The surface this antibody Fv covers on a bacterial putative pterin-4-alpha-carbinolamine dehydratase takes in a strand, the helix that follows it, nearby loops and the C-terminal end. All structures and binding outcomes here are computed predictions, not measurements.

Target: MNTTDLVTKSCTPCQGGIPPMACEIAETYLGNVPGWELQDNATKLKRKFQFENFMGAMAFAQKVGILCETEGHHPDICFGWGYCKIVFQTHKINGLHENDFIMAAKVNEISDQ

Starting Fv: VH: QVQLVQSGAEVKKPGSSVKVSCKASGGSLSFNPLSWVRQAPGQGLEWMGWIFSFFGKANYAQKFQGRVIITADESSNTAYMELNSLKSEDTAVYYCAKSSDSVVKVEGKTENEIRYIWGQGTMVTVSS VL: DIVLTQTPLSLPVSLGDQASISCRSSQSLLNDFGVNLLHWYLQKPGQSPKLLIYKASNRQSGVPDRFSGSGSGTDFTLKISRVEAEDLGVYFCSQTFSDSSRTFGAGTKLELK

Here is the predicted structure of the unmutated complex.
Amino acid sequence: MNTTDLVTKSCTPCQGGIPPMACEIAETYLGNVPGWELQDNATKLKRKFQFENFMGAMAFAQKVGILCETEGHHPDICFGWGYCKIVFQTHKINGLHENDFIMAAKVNEISDQ
Amino acid sequence: QVQLVQSGAEVKKPGSSVKVSCKASGGSLSFNPLSWVRQAPGQGLEWMGWIFSFFGKANYAQKFQGRVIITADESSNTAYMELNSLKSEDTAVYYCAKSSDSVVKVEGKTENEIRYIWGQGTMVTVSS
Amino acid sequence: DIVLTQTPLSLPVSLGDQASISCRSSQSLLNDFGVNLLHWYLQKPGQSPKLLIYKASNRQSGVPDRFSGSGSGTDFTLKISRVEAEDLGVYFCSQTFSDSSRTFGAGTKLELK
């Protein structure tokens, strides 16, 4: 599995009652989304993007927000002067799901293209 | 990582125009300004202007107002600088430059930082 | 326009020397978020400028730790703790505080005695 494979997938609804992704599996997925890191015992997926100023961070947050709305899978987004921090988690399972990594790959594509 | 590749050298007559391209790869033009900077032979760096393509906004240094046009084509991830009414004093190397988010290794760990990247430069010679 | 004044304009050194270059701004480069928008570049003959230090004191990854930046507001310093042959060239400070008038210092040529 690679970044191109992830970025071409669509998010699917996550059914509650399943366990979150195991740490070992999350570490494998992490290799396909450069710049992201695991947080809170592999229950969150975070990346802090750097920008020259506030306007760039805001523009990026807006484009990411539109993507996430289209996919139906939403992060916490925090941005300020020179940065935009994005945190994914699948709330129904209090942890990570493949959807979180699919979204991270698509966010990377926005930054890279 | 992020690279900026510029069009080739040009020789122009006084009074004509030049348009230099700057193609970005590994980083979007959308989220940080891209500047044009020139350097006459043996001289320092002179900022000409920038474009922030996401907002459709360009700013120009006062010296170049009315003579320079900076544009971007987001579909090709390419910026352009056009300089009109060329004079011999416009003989210089023209650079594009931008910042971009970058993934780097620090002590073996992957981290994010902002990088400031310059194109290779385009020599424009204006002579009769 | 924000004027950046570099001193000295020429700095002859022997390999292994400590070198210090000053950049003074005609107005403060410290923004409302506590960020100094002053950057340092090295340009070697026939090459484009390469970033060394961004936002006054942050060394870009891959830049040797013998380079350090300091200062705030209007006065900034680039130091090289032990000059090597690859460090020779012209050093420029640059400001991105003003969106309408980004400027460069005149340059400091670091050269062998």

Residues are numbered sequentially along each chain, not by an antibody scheme. Each variant is built on the best design so far, called the reference, and compared with it. Mutations carry forward only when a variant becomes the reference.

## Variant 1: CDR-H2 and CDR-H3

Heavy-chain F52→H + F54→Y + F55→S + N112→S is expected to weaken the complex. The phenylalanines originally cover target M55, G56 and A59, while the asparagine hydrogen-bonds to target R47 and the G35 backbone. The variant cannot be placed reliably, and no single mutation can be blamed.

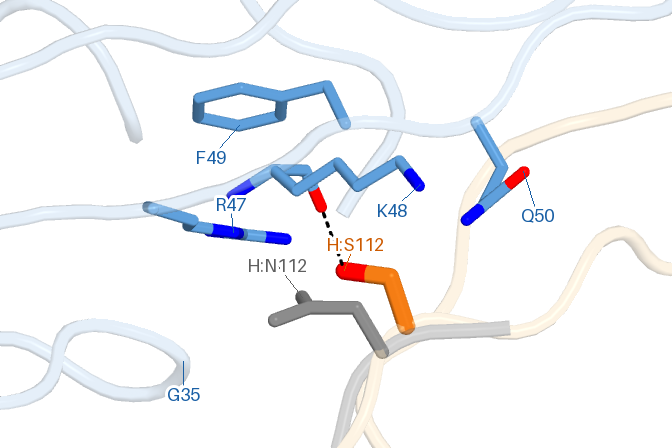
Heavy-chain N112→S near target G35 and R47, with the old side chain gray, the new one orange and target residues blue. The close-ups each come from a single predicted structure, whose polar contacts are dashed; a bond that most other predictions lack is treated as absent in the text.

## Variant 2: An aromatic in CDR-L3

Were the binder to take on light-chain D99→F, the predicted result would be weaker binding. The aspartate has no steady target contact and the variant's pose is uncertain, so contacts don't explain the drop.

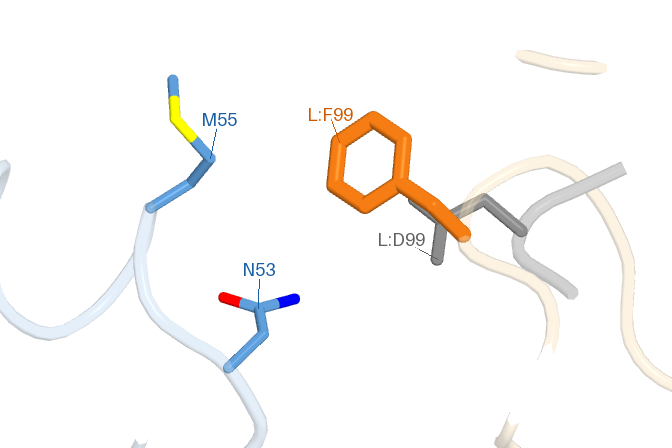
Light-chain D99→F near target N53 and M55.

## Variant 3: Arginine in CDR-H1

In a word, the prediction for heavy-chain N32→R is worse. Arginine still rests against target F51, but its hydrogen bond moves from the backbone of target E52 to that of Q50. Heavy-chain G27 and S28 lose their hydrogen bonds to target S111, D112 and Q113, suggesting that the longer side chain unsettles the loop.

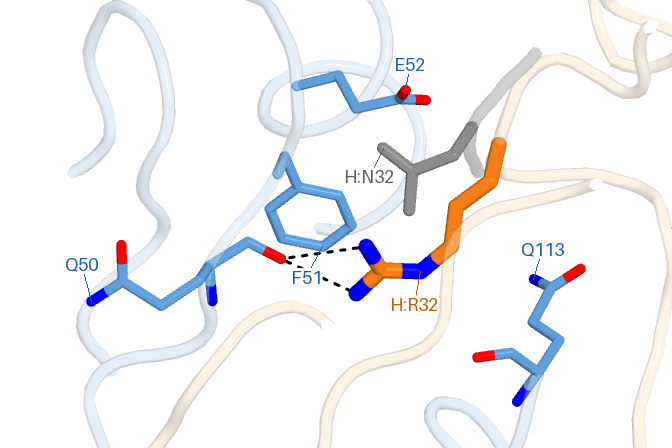
Heavy-chain N32→R with target Q50, F51, E52 and Q113.

## Variant 4: Threonine in CDR-H3

For heavy-chain I114→T, we'd expect binding far weaker than the reference's. Isoleucine lies against target F51 and E52, whereas threonine yields no dependable pose. A smaller, polar side chain probably covers this patch poorly.

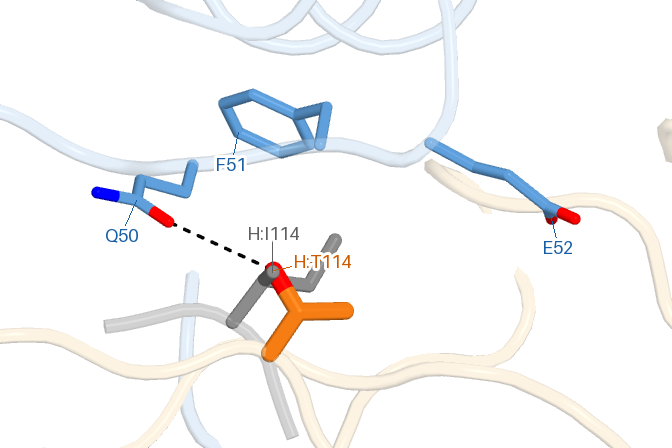
Heavy-chain I114→T beside target Q50, F51 and E52.

## Variant 5: Charges on both chains

Heavy-chain P33→D + S100→K + I114→L + light-chain F33→D is expected to weaken the complex greatly. In the reference, the proline meets target E52, the isoleucine F51 and E52, and the phenylalanine W81; the serine has no steady partner. No convincing pose emerges. Acids beside target E52 and W81 are plausible culprits, but neither is tested alone.

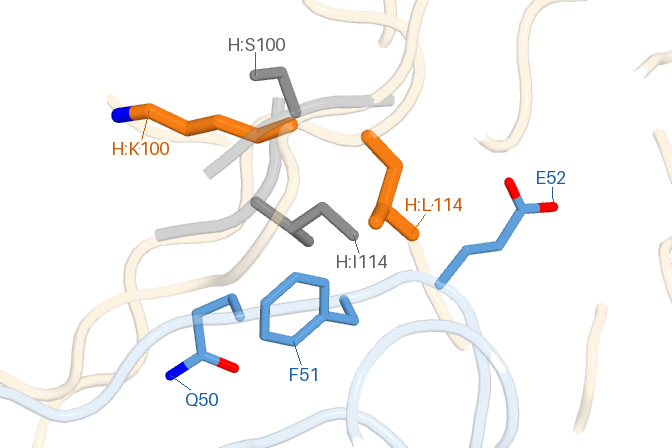
Heavy-chain I114→L + S100→K, laid onto the earlier design's pose, with target Q50, F51 and E52.

## Variant 6: Leucine in CDR-H3

With heavy-chain I114→L alone, the modelled result is an improvement in binding. Leucine keeps the contacts with target F51 and E52 and also reaches Q50. It is similarly hydrophobic but branches farther from the backbone, which may fit better here. This variant becomes the reference.

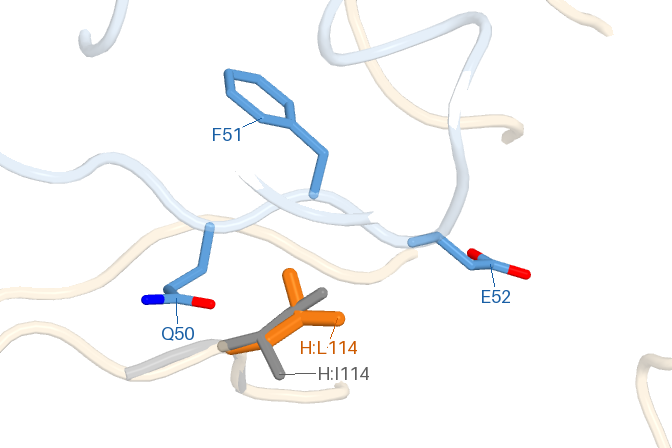
Heavy-chain I114→L beside target Q50, F51 and E52.

## Variant 7: CDR-H1 and CDR-L1

If I had to sum up the prediction for heavy-chain G26→D + light-chain N31→M, it'd be worse. Methionine sits against target W81, which asparagine only grazes. Aspartate brushes target D112, as glycine does, and also Q113. Repulsion between the acids could outweigh the added packing.

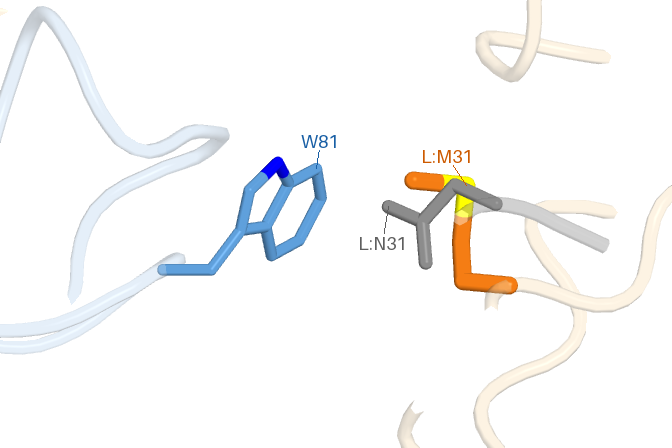
Light-chain N31→M beside target W81.

## Variant 8: Revisiting CDR-L3

For light-chain D99→F on the current reference, we'd expect weaker binding. Phenylalanine now lies against target M55, where aspartate has no steady contact. That gain leaves the decline unexplained.

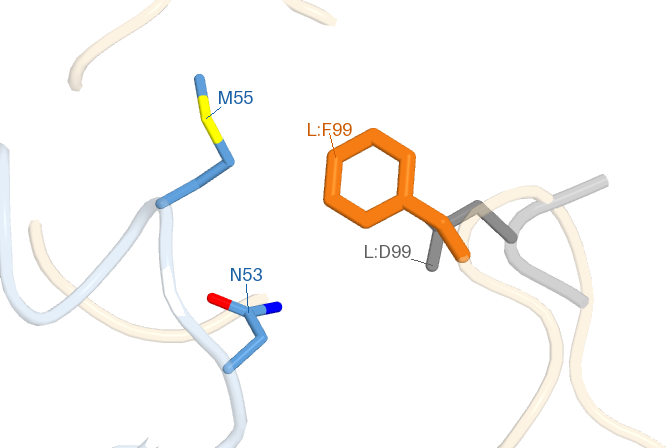
Light-chain D99→F with target N53 and M55.

## Variant 9: Neighbors in CDR-H3

Heavy-chain S100→H + D101→T is expected to strengthen the complex. Histidine hydrogen-bonds to target D112, where serine has no steady partner. Threonine gives up aspartate's salt bridge to target R47 but keeps the F49 contact and the bond to the Q50 backbone. Heavy-chain S99 gains packing against target E52, while heavy-chain S28 loses it against target Q113. Neither mutation can claim sole credit, and both join the reference.

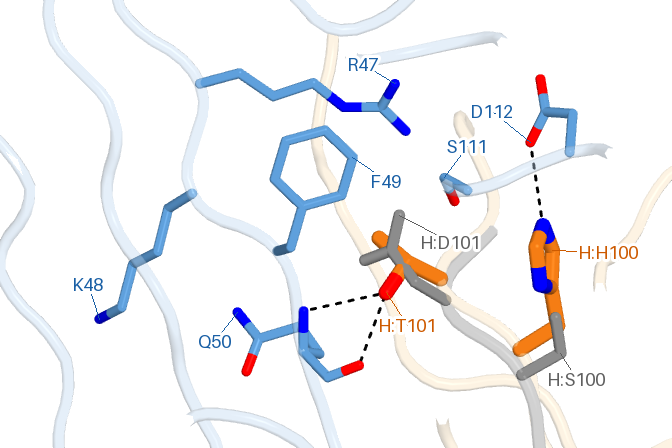
Heavy-chain S100→H + D101→T with target R47, F49, Q50 and D112.

## Variant 10: Aromatics on both chains

Were the binder to adopt heavy-chain F55→Y + light-chain D99→F, predicted binding would stay about the same. Tyrosine keeps the ring's packing on target M55 and A59 and adds hydrogen bonds to their backbones. The light-chain phenylalanine newly meets target N53 and M55. Its earlier penalty may be cancelling a benefit from tyrosine. The reference stands.

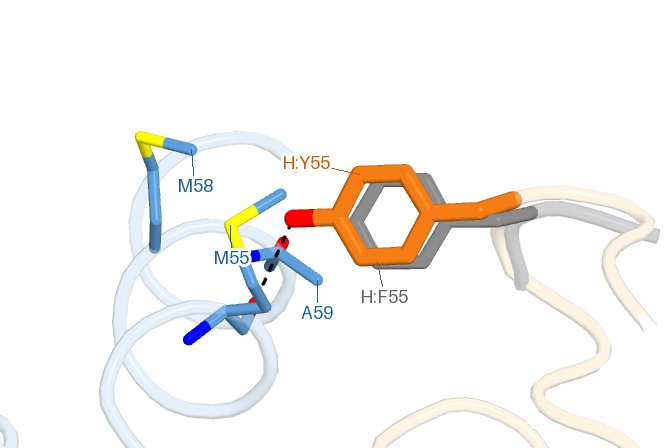
Heavy-chain F55→Y with target M55, M58 and A59.

## Variant 11: Aspartate in CDR-H1

The computed verdict on heavy-chain G26→D alone is far worse. Either residue only skims target D112, but heavy-chain H100 loses its hydrogen bond to that acid, and heavy-chain S28 shifts its backbone bond from target S111 to Q113. Charge repulsion or the loss of glycine's flexibility may be responsible.

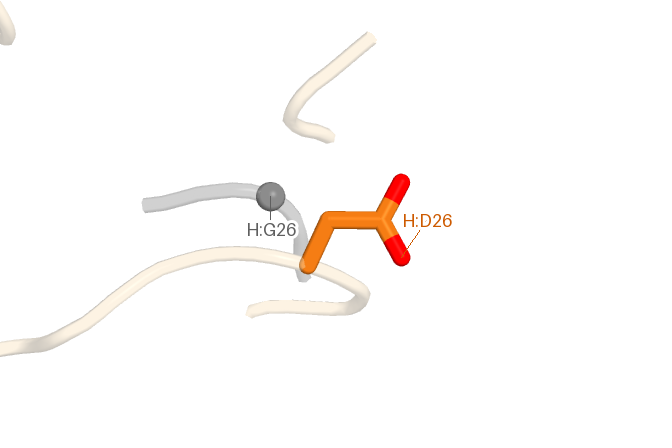
Heavy-chain G26→D, with the old binder laid onto the new pose and no target residue close enough to draw.

## Variant 12: CDR-H3 and CDR-L1

For heavy-chain H100→S + V103→I + L114→I + light-chain F33→D, we'd expect binding far below the reference's. The mutations replace the histidine bonded to target D112, the valine on P34 and G35, the leucine along Q50 to E52, and the ring on W81. Without a trustworthy pose, the cause remains unclear, though undoing the leucine likely contributes.

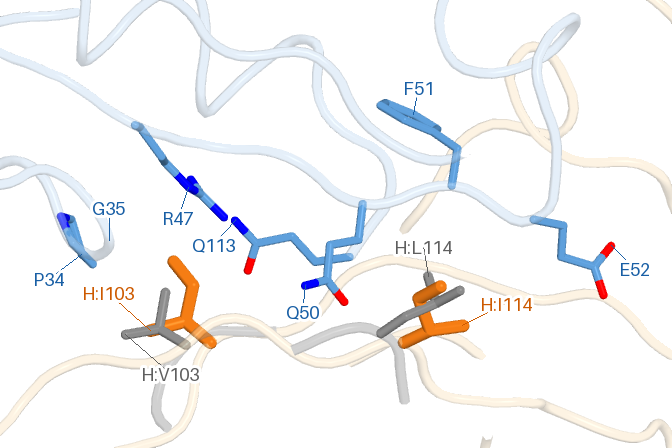
Heavy-chain V103→I + L114→I with target P34, G35, Q50, F51 and E52.

## Variant 13: Across the heavy-chain loops

Heavy-chain N32→F + P33→E + F54→W + T101→V is expected to weaken the complex sharply. Asparagine and threonine hydrogen-bond to the backbones of target E52 and Q50, which their nonpolar replacement side chains cannot do. Proline grazes target E52 and N53, and the original phenylalanine covers A59. The new arrangement is too uncertain to apportion blame.

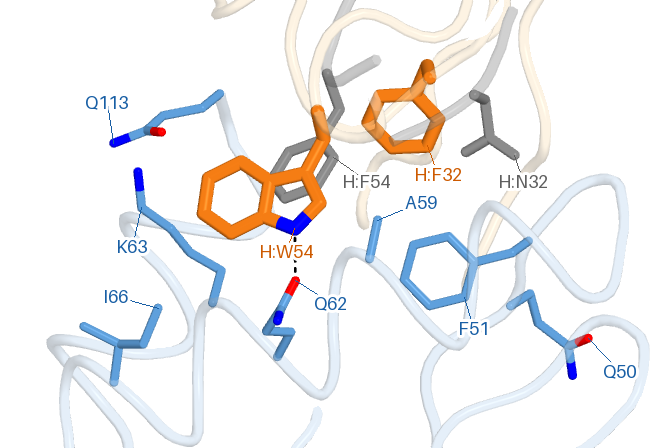
Heavy-chain F54→W + N32→F with target Q50, F51, A59 and Q62.

## Variant 14: A hydroxyl in CDR-H3

With heavy-chain Y116→F, the modelled result is essentially no change in binding. Either ring makes only glancing contact with target E52, so the hydroxyl seems dispensable. The reference keeps its tyrosine.

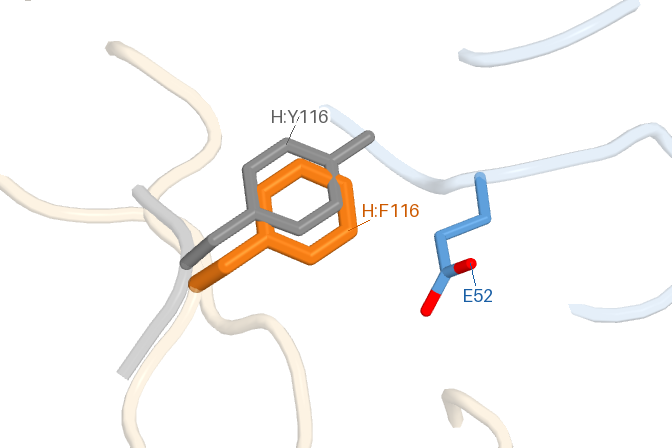
Heavy-chain Y116→F beside target E52.

## Variant 15: CDR-H1, CDR-H3 and CDR-L1

Summed up, the prediction for heavy-chain F31→D + E113→Y + Y116→N + light-chain L37→I is much worse. The phenylalanine nestles among target F51, A59, F60, K63 and I110. The glutamate and tyrosine being replaced skim target Q50 and E52, and the leucine meets W81. The variant has no clear pose. Putting a charge in that largely hydrophobic pocket is the likeliest cause, though it is not isolated.

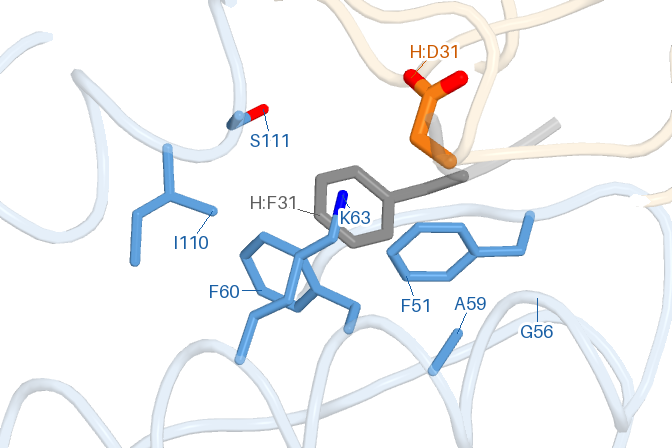
Heavy-chain F31→D among target F51, A59, F60, K63 and I110.

## Variant 16: Tryptophan and histidine

For heavy-chain P33→W + L114→H, we'd expect far weaker binding than the reference's. Proline lightly touches target E52 and N53, and leucine lines Q50 to E52. Their replacements cannot be positioned with confidence. Tryptophan's bulk, histidine's polarity or both may be at fault.

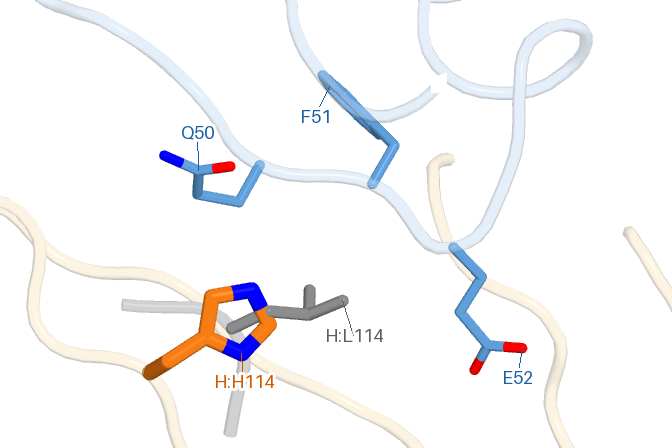
Heavy-chain L114→H, laid onto the earlier design's pose, with target Q50, F51 and E52.

## Variant 17: Similar shapes on both chains

Heavy-chain F55→Y + Y116→F + light-chain V35→I + N58→D is expected to strengthen the complex. Heavy-chain Y55 adds hydrogen bonds to the backbones of target M55 and A59, and heavy-chain F116 and H100 now press against target E52 and D112, respectively. Light-chain I35 reaches target W81, where valine has no steady contact, while light-chain position 58 has no steady partner either way. These mutations share the credit, and all carry forward.

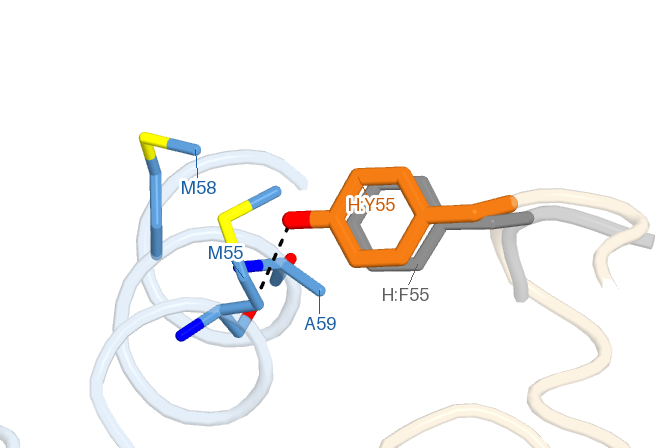
Heavy-chain F55→Y beside target M55, M58 and A59.

## The final design

Variant 17 is the best overall, predicted to bind far better than the starting Fv. It carries heavy-chain F55→Y + S100→H + D101→T + I114→L + Y116→F and light-chain V35→I + N58→D.

Final Fv: VH: QVQLVQSGAEVKKPGSSVKVSCKASGGSLSFNPLSWVRQAPGQGLEWMGWIFSFYGKANYAQKFQGRVIITADESSNTAYMELNSLKSEDTAVYYCAKSHTSVVKVEGKTENELRFIWGQGTMVTVSS VL: DIVLTQTPLSLPVSLGDQASISCRSSQSLLNDFGINLLHWYLQKPGQSPKLLIYKASDRQSGVPDRFSGSGSGTDFTLKISRVEAEDLGVYFCSQTFSDSSRTFGAGTKLELK

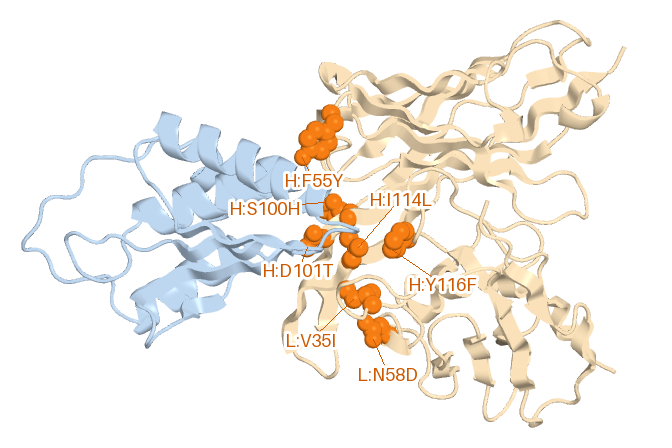
The whole final complex, with the target pale blue, the binder pale orange and side chains that differ from the start as orange spheres.

## What this target wants

The predictions favor hydrophobic packing supported by hydrogen bonds. Heavy-chain F31 fills the pocket between target F51 and I110, and aromatics at heavy-chain 52, 54 and 55 cover the target helix around M55 and A59. Light-chain F33, I35 and L37 give target W81 nonpolar neighbors. The clearest single preference is at heavy-chain 114, where leucine outranks isoleucine and threonine falls far behind.

Among polar contacts, the favored design pairs heavy-chain H100 with target D112, heavy-chain T101 with the target Q50 backbone, and heavy-chain N112 with target G35 and R47. Heavy-chain S99 and light-chain R102 hold target E52, while the CDR-H1 backbone bonds to target S111 and D112.

The predictions argue against aspartate at heavy-chain 26, arginine at heavy-chain 32 and phenylalanine at light-chain 99. Less certainly, since these came in combinations, they also discourage replacing heavy-chain P33 or trading the interface's aromatic rings for small polar or acidic side chains.